The starting design is an 80-residue helical minibinder, set against a Cyanovirin-N domain-containing protein from Claviceps. The structures and binding outcomes described here are all computer predictions, not laboratory measurements.

Target: MHALNLLALLLPLAAANTHAQCDCMSWSEGQDWIHNAGLTQAVCNSSFYKNKAKFNPTTNRCEGLTNFWIDGKTWEDQCKSSGKGYVDAHGTHLKVGAAVGSCPDRP

Starting design: NPSSPSAGESEEDRENRKKALRSLLRQLRRGNDPQAQQIAARILADWQEEQQAARRRADADPEEQELLRQLMRVYHALQQ

Backbone model:
């Protein structure tokens, strides 16, 4: 069955961009690029990831809960969108000049 | 041209992306910055994914494209 064989060959590529953990990296004028724990926490606690993932303050990463894998493209889109205006853990309203997502497979 | 990406992007956003790329290049050129290398790898992977998916960037900013080419050269030189 050629169609089933093609689908089997494509499955590993589709799963290659799903991850257990992700963070946001950002840049703002006058500063170097950094891993941004405040932005990461804001995205992780957003309605998009509520009840699906939990922010880990030891690693400063968003971790998928049981049976939830974080899509790397969606995660990065959320970092960029929230980077235009978010509230950090202290209630401070912030924005960044640029953002990307990072989804390492290890803590 | 209703599908143009520039219709949903401000001039400020475009300028910030270029400034952020210049900042990243400065961080890499200073050397010994593993976080900057991780960020560069992410940005270059995004750029390559857009090109390999045959996505059209009819209004791509030529200065931004030159900065991305520079970023690619500097990043790969650091991997040797």
């Amino acid at each position: 069955m050629h169609a089933l064989n093609l689908l089997a060959l494509l499955l590993p590529l589709a799963a290659a961009n799903t991850h257990a953990q992700c963070d946001c990296m950002s840049w703002s004028e006058g500063q170097d690029w950094i891993h941004n724990a405040g932005l990461t926490q804001a995205v992780c606690n957003s309605s998009f990831y509520k009840n699906k993932a939990k922010f880990n303050p030891t690693t400063n990463r968003c971790e998928g809960l049981t049976n939830f894998w974080i899509d790397g493209k969606t995660w990065e889109d959320q970092c960029k969108s929230s980077g235009k205006g978010y509230v950090d853990a202290h209630g401070t309203h912030l924005k960044v000049g640029a953002a990307v997502g990072s989804c390492p497979d290890r803590p | 041209n209703p599908s143009s990406p520039s219709a949903g992007e401000s001039e400020e956003d475009r300028e910030n992306r270029k400034k952020a790329l210049r900042s990243l290049l400065r961080q890499l050129r200073r050397g010994n910055d593993p976080q900057a290398q991780q960020i560069a790898a992410r940005i270059l992977a995004d750029w390559q994914e857009e090109q390999q998916a045959a996505r059209r960037r009819a209004d791509a900013d030529p200065e931004e494209q030159e900065l991305l080419r520079q970023l690619m050269r500097v990043y790969h030189a650091l991997q040797q």

The binder's first helix runs along the target's W27 and the loop from E29 to W33. Its second helix lies over the target's M25, W33, H35 and V100, reaching toward E76. Each variant makes swaps in the baseline, the best binder so far, and is compared with it.

What does I43R do, replacing a second-helix isoleucine that rests on the target's W33?

Result: It comes out far behind in the prediction. R43 finds no steady partner, and the binder's R42 loses its packing on target M25 and V100. A long, charged side chain probably suits this nonpolar patch poorly.

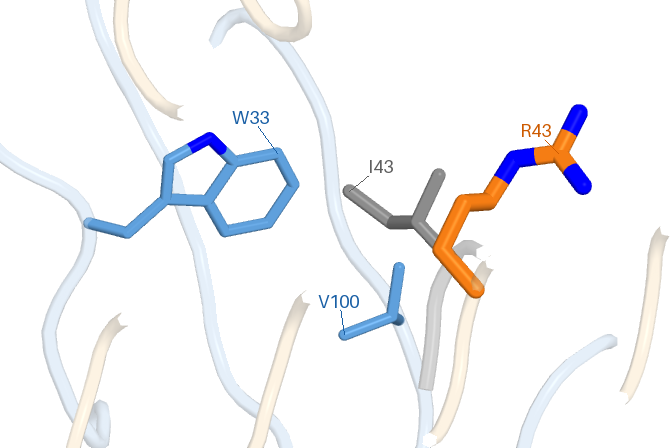
I43R beside target W33 and V100, with the old side chain gray, the new one orange and target residues blue. Dashes in these pictures mark polar contacts in a single prediction; the text counts only contacts that most of the models share.

How do N16L and A20R fare together? In the first helix, N16 touches target G97, while A20 lies against target W27 and W33 and hydrogen-bonds to W33 through the backbone.

Result: The pair is predicted to diminish binding sharply, and the model cannot place the binder with confidence. Arginine may crowd the tryptophans, but this variant cannot separate the swaps.

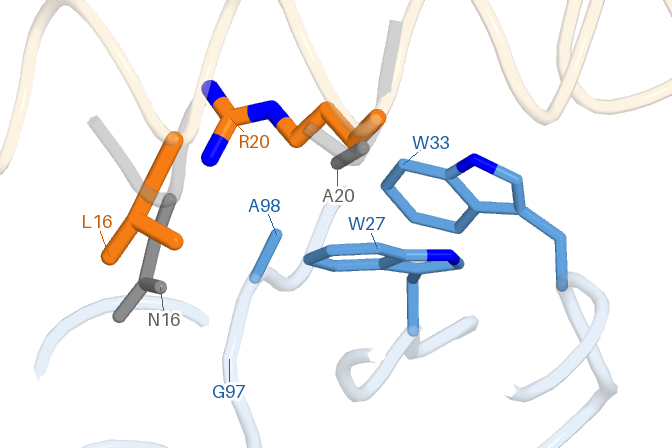
A20R and N16L with target W27, W33, G97 and A98.

What about L24D, at a first-helix leucine that leans on target W33?

Result: By the model, this variant is much less likely to bind, and no reliable pose emerges. Aspartate removes nonpolar surface and would put a charge against the tryptophan ring, which is probably costly.

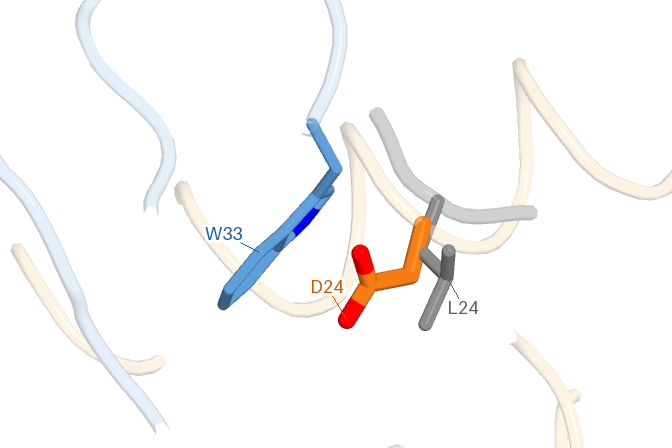
L24D near target W33, with the variant laid onto the earlier design's pose.

What follows from R30Y, where the first-helix arginine forms a salt bridge with target D32?

Result: The swap is predicted to be deleterious. Y30 makes no lasting contact, and the binder's R42 slips off target M25. The likely cost is the charge pairing, which tyrosine cannot supply.

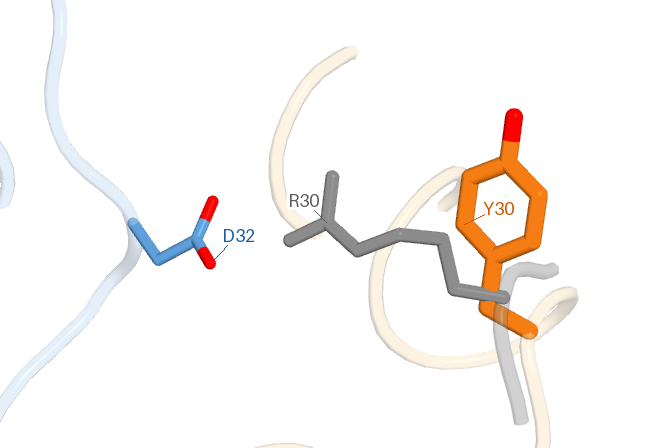
R30Y with target D32.

How does I39Y affect a second-helix position nestled against target M25 and W33?

Result: It comes out behind in the prediction. Y39 keeps those partners, reaches target I34 and hydrogen-bonds to the backbone of target H35, while the binder's Q35 loses its contact with H35. The ring may be too bulky here, despite the added contacts.

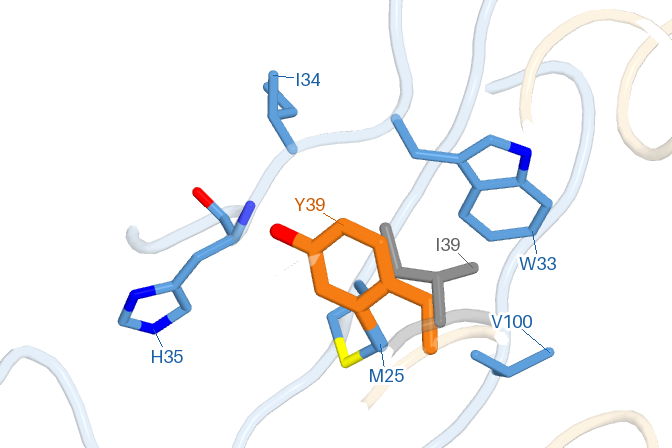
I39Y among target M25, W33, I34, H35 and V100.

And Q38R, at a second-helix glutamine hydrogen-bonded to target H35?

Result: This swap is predicted to boost binding and joins the baseline. R38 itself has no steady partner, but farther along the helix the binder's E49 gains a salt bridge with target K73. The benefit may be indirect, through a shift in how the helix sits.

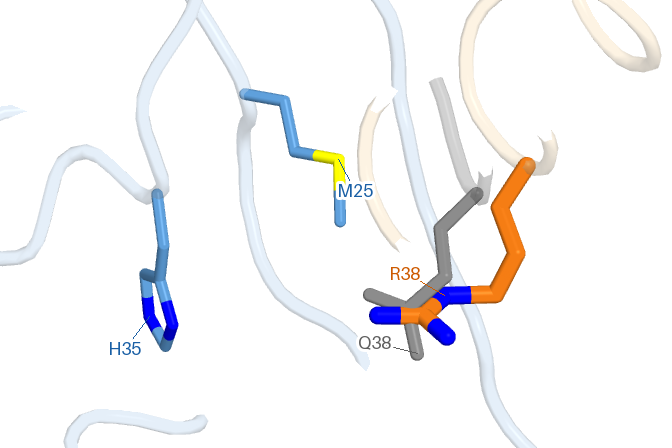
Q38R with target M25 and H35.

What happens with E12I, at a first-helix glutamate that has no regular contact with the target?

Result: The prediction hardly moves, and the baseline stays. I12 also stays clear of the target, which probably explains why the chemistry here matters little.

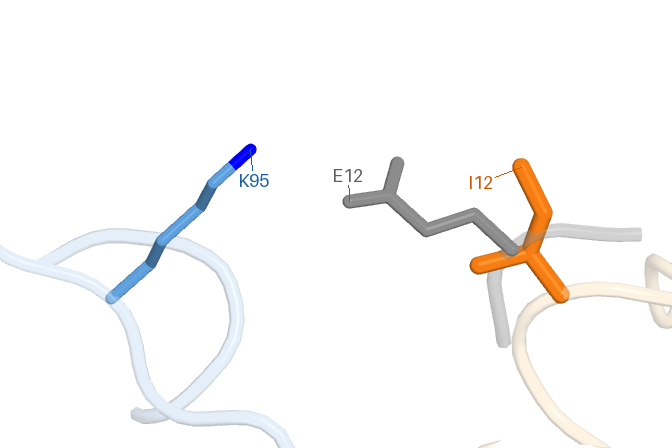
E12I with target K95.

What does I39V do, shortening the side chain that sits on target M25 and W33?

Result: The variant is more likely to bind, by the model, and becomes the baseline. V39 keeps both partners and adds target V100. The binder's R38 now hydrogen-bonds to target S102, though it also nears the like-charged target R61. The smaller side chain may let the helix settle more snugly.

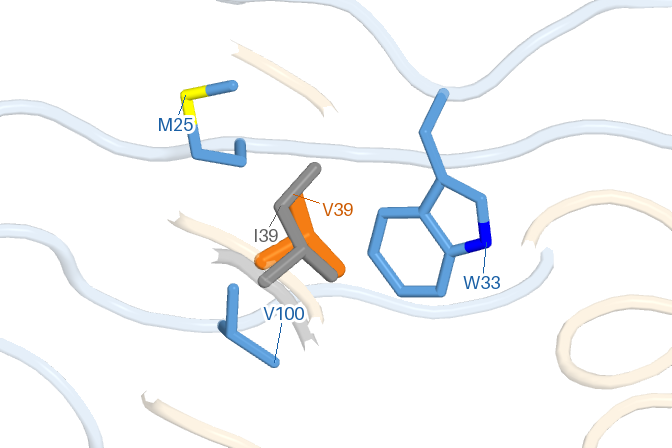
I39V with target M25, W33 and V100.

How does A20K fare, at the alanine lying against target W27 and W33?

Result: Predicted binding diminishes. K20 keeps the packing and the backbone hydrogen bond, but the binder's D13 loses its salt bridge with target K84, and its I43 loses contact with target V100. Making room for lysine may nudge both helices out of place.

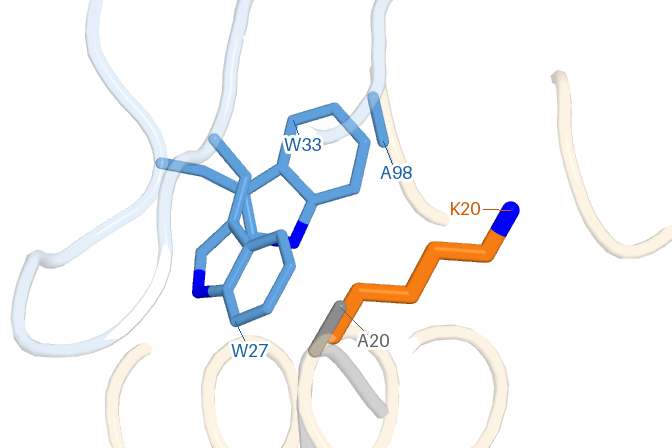
A20K with target W27, W33 and A98, with the old binder laid onto the new pose.

What about Q35G, at a second-helix glutamine that now rests on target M25?

Result: The swap is predicted to be neutral and is not kept. G35 only grazes M25, suggesting that the glutamine's contact contributes little.

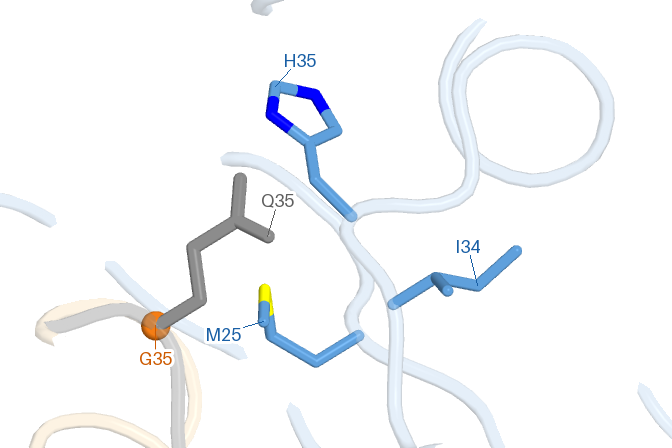
Q35G with target M25, I34 and H35.

How does I43F affect the position that now covers target W33 and V100?

Result: It comes out level in the prediction, so isoleucine stays. F43 covers the same residues, and an aromatic ring appears to serve this nonpolar patch about equally well.

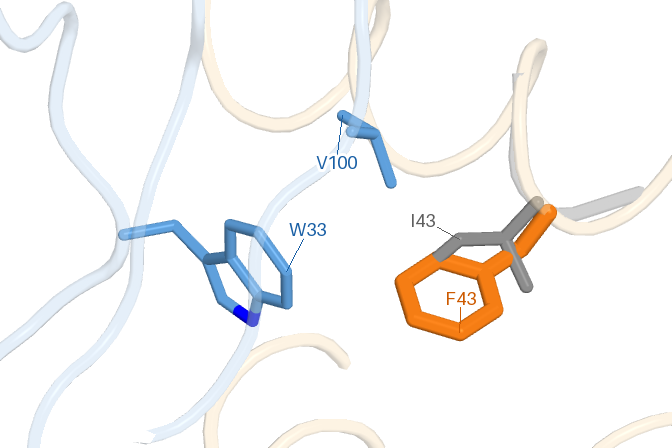
I43F with target W33 and V100.

And L24I, which exchanges the leucine on target W33 for its isomer?

Result: The model finds it about as likely to bind, and the baseline stands. I24 still meets W33. Binder D13, R38 and I43 lose their links to target K84, S102 and V100, respectively, yet keeping a nonpolar side chain on the ring seems to suffice.

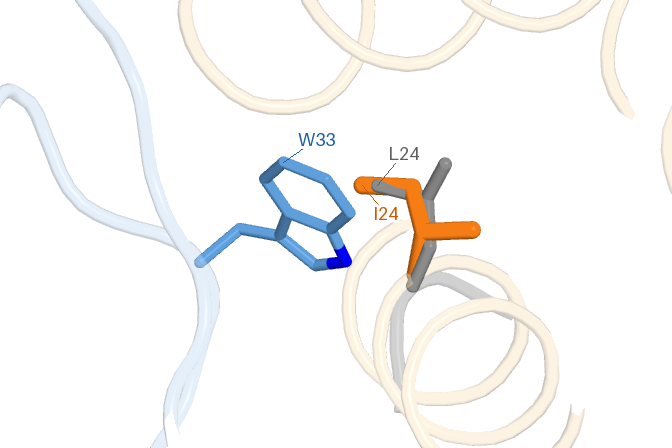
L24I with target W33.

What do N16G and I43K do together, where N16 now touches target W27 and I43 sits on target W33 and V100?

Result: They fall far behind in the prediction. G16 scarcely reaches W27, while K43 keeps isoleucine's partners. The binder's D13 loses its salt bridge with target K84, and the binder's D33 nears the like-charged target D32. A charge on the nonpolar patch would echo I43R, but glycine could also loosen the first helix, so neither swap can be singled out.

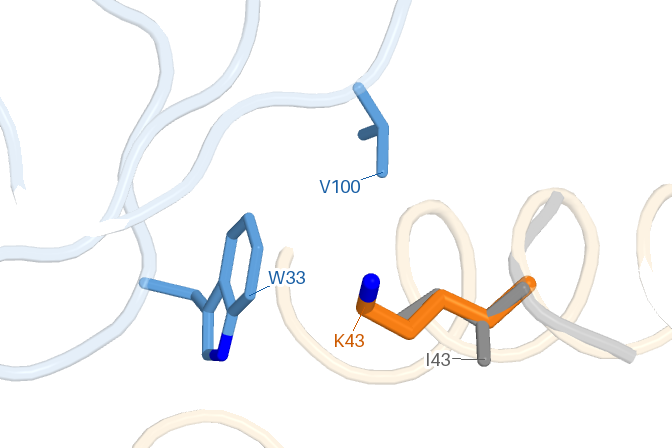
I43K with target W33 and V100.

What follows from V39L, at the valine contacting target M25, W33 and V100?

Result: The swap is predicted to be strongly deleterious. L39 retains only W33. The binder's R38 loses its hydrogen bond to target S102, and its R42 approaches the like-charged target R106. Since isoleucine is the same size and better tolerated, shape probably matters, with branching close to the backbone fitting best.

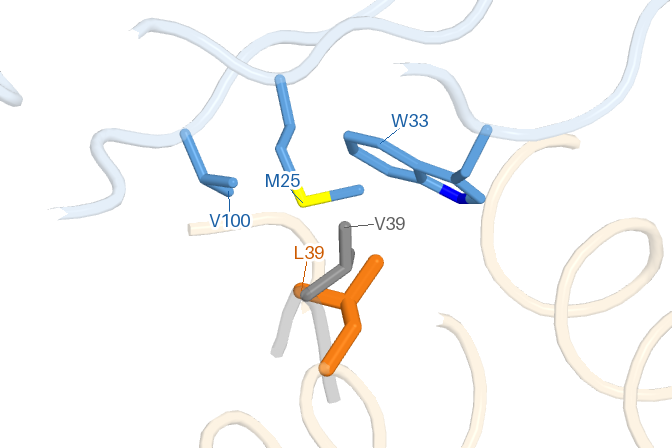
V39L with target M25, W33 and V100.

How does N16I fare, replacing the asparagine beside target W27?

Result: Predicted binding is essentially unchanged, and asparagine stays. I16 touches target G97 instead. The binder's R38 gains contact with target M25 while its D13 loses the bridge to target K84, changes that may offset each other.

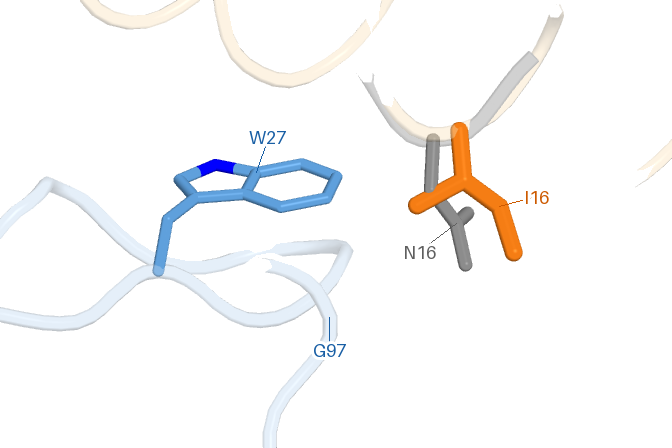
N16I with target W27 and G97.

What about R38V, where the arginine hydrogen-bonds to target S102 and lies near target R61?

Result: It draws level with the baseline in the prediction and is not adopted. V38 rests on target M25, and the binder's Q35 regains target H35. New packing and relief from charge repulsion may make up for the lost hydrogen bond.

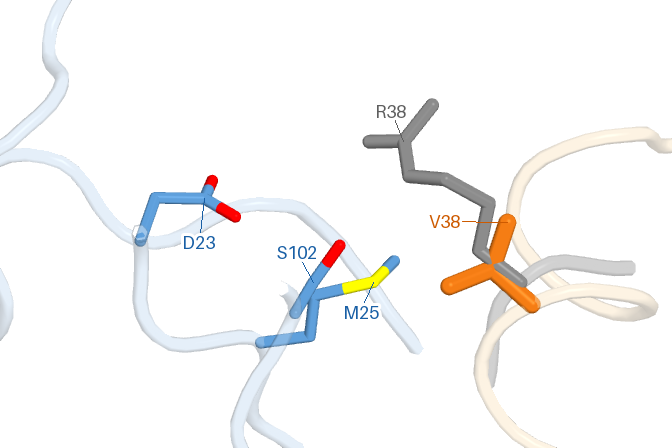
R38V with target D23, M25 and S102.

What does Q27G do? This first-helix glutamine lies against target D32 and W33 and hydrogen-bonds to the backbone of W33.

Result: The model predicts a neutral effect, and the baseline holds. G27 has no steady contact, and the binder's S23 loses a hydrogen bond to the backbone of target Q31, although its R38 gains target M25. The contacts do not explain why these losses cost so little.

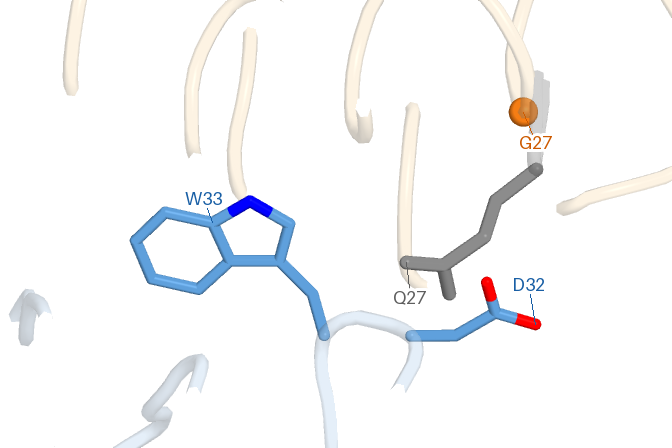
Q27G with target D32 and W33.

How do Q35I and V74L fare together? Q35 rests on target M25, while V74, in the third helix, has no steady target contact.

Result: The pair comes out ahead in the prediction, and both swaps enter the baseline. I35 packs against target I34, the binder's R38 settles on target M25, and L74 stays off the interface. The new nonpolar contact could help, as could a change within the binder from L74, but neither swap is tested alone.

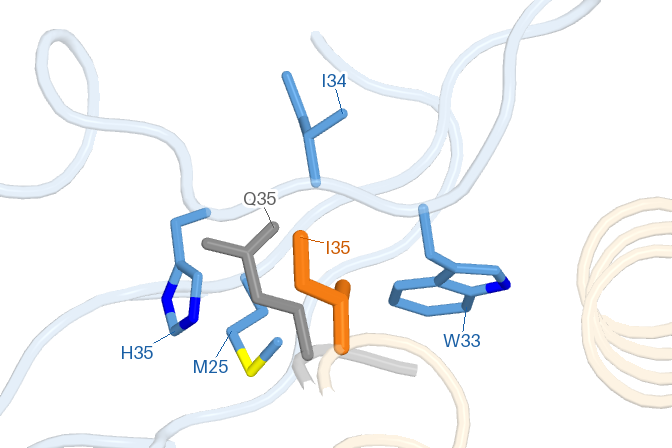
Q35I with target M25, W33, I34 and H35.

What happens with I43M, at the isoleucine on target W33 and V100?

Result: The variant is less likely to bind, by the model. M43 keeps both partners, but the binder's N16 leaves target G97. The binder's R42 gains packing on target E76 and G101 while losing its hydrogen bond to the G101 backbone. Flexible methionine may brace this patch less well than isoleucine or phenylalanine.

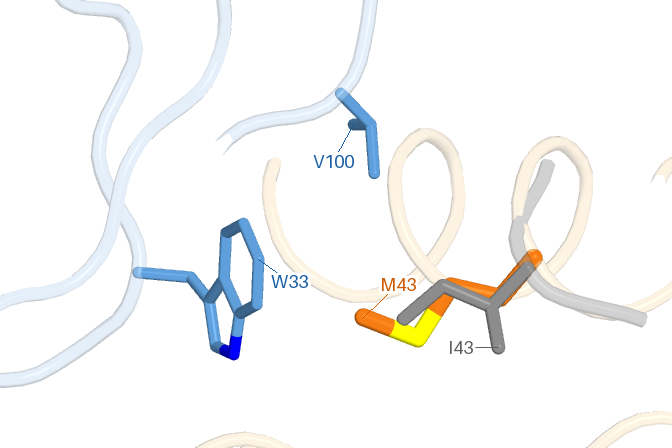
I43M with target W33 and V100.

The best design overall carries Q35I, Q38R, I39V and V74L. It comes out far ahead of the start in the prediction, with a confidently modelled interface.

Final design: NPSSPSAGESEEDRENRKKALRSLLRQLRRGNDPIAQRVAARILADWQEEQQAARRRADADPEEQELLRQLMRLYHALQQ

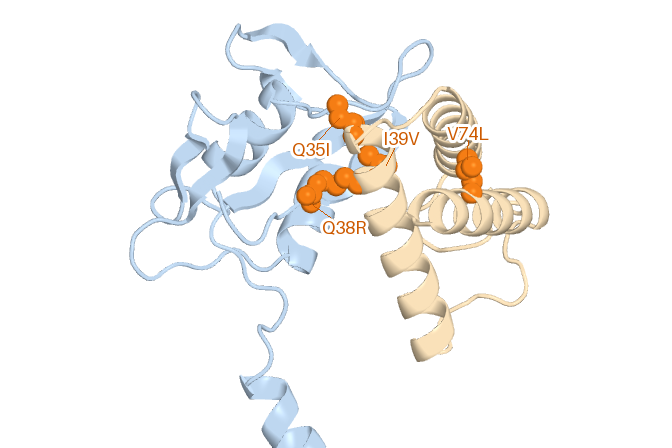
The whole final complex, with the target pale blue, the binder pale orange and the side chains that differ from the start as orange spheres.

What, then, does this target want from a binder?

The predictions favor close nonpolar packing around the target's W33 and the neighboring W27, M25 and V100, supplied by binder positions 20, 24, 39 and 43. They prefer a small alanine at 20, leucine or isoleucine at 24, valine at 39, and isoleucine or phenylalanine at 43. Charged side chains at 20, 24 and 43 are best avoided, as are leucine or tyrosine at 39 and methionine at 43.

Around that core, the model favors arginine at binder position 30, paired with target D32. Arginine at 38 is preferred to glutamine, though valine matches it in a later baseline, and isoleucine at 35 is favored in combination with leucine at 74. Binder D13, K19, R42, D46 and E49 form salt bridges with target K84, E29, E76, K80 and K73, respectively, but none is tested by a swap of its own. Binder positions 12, 16, 27 and 35 each accept a very different side chain with little change in predicted binding.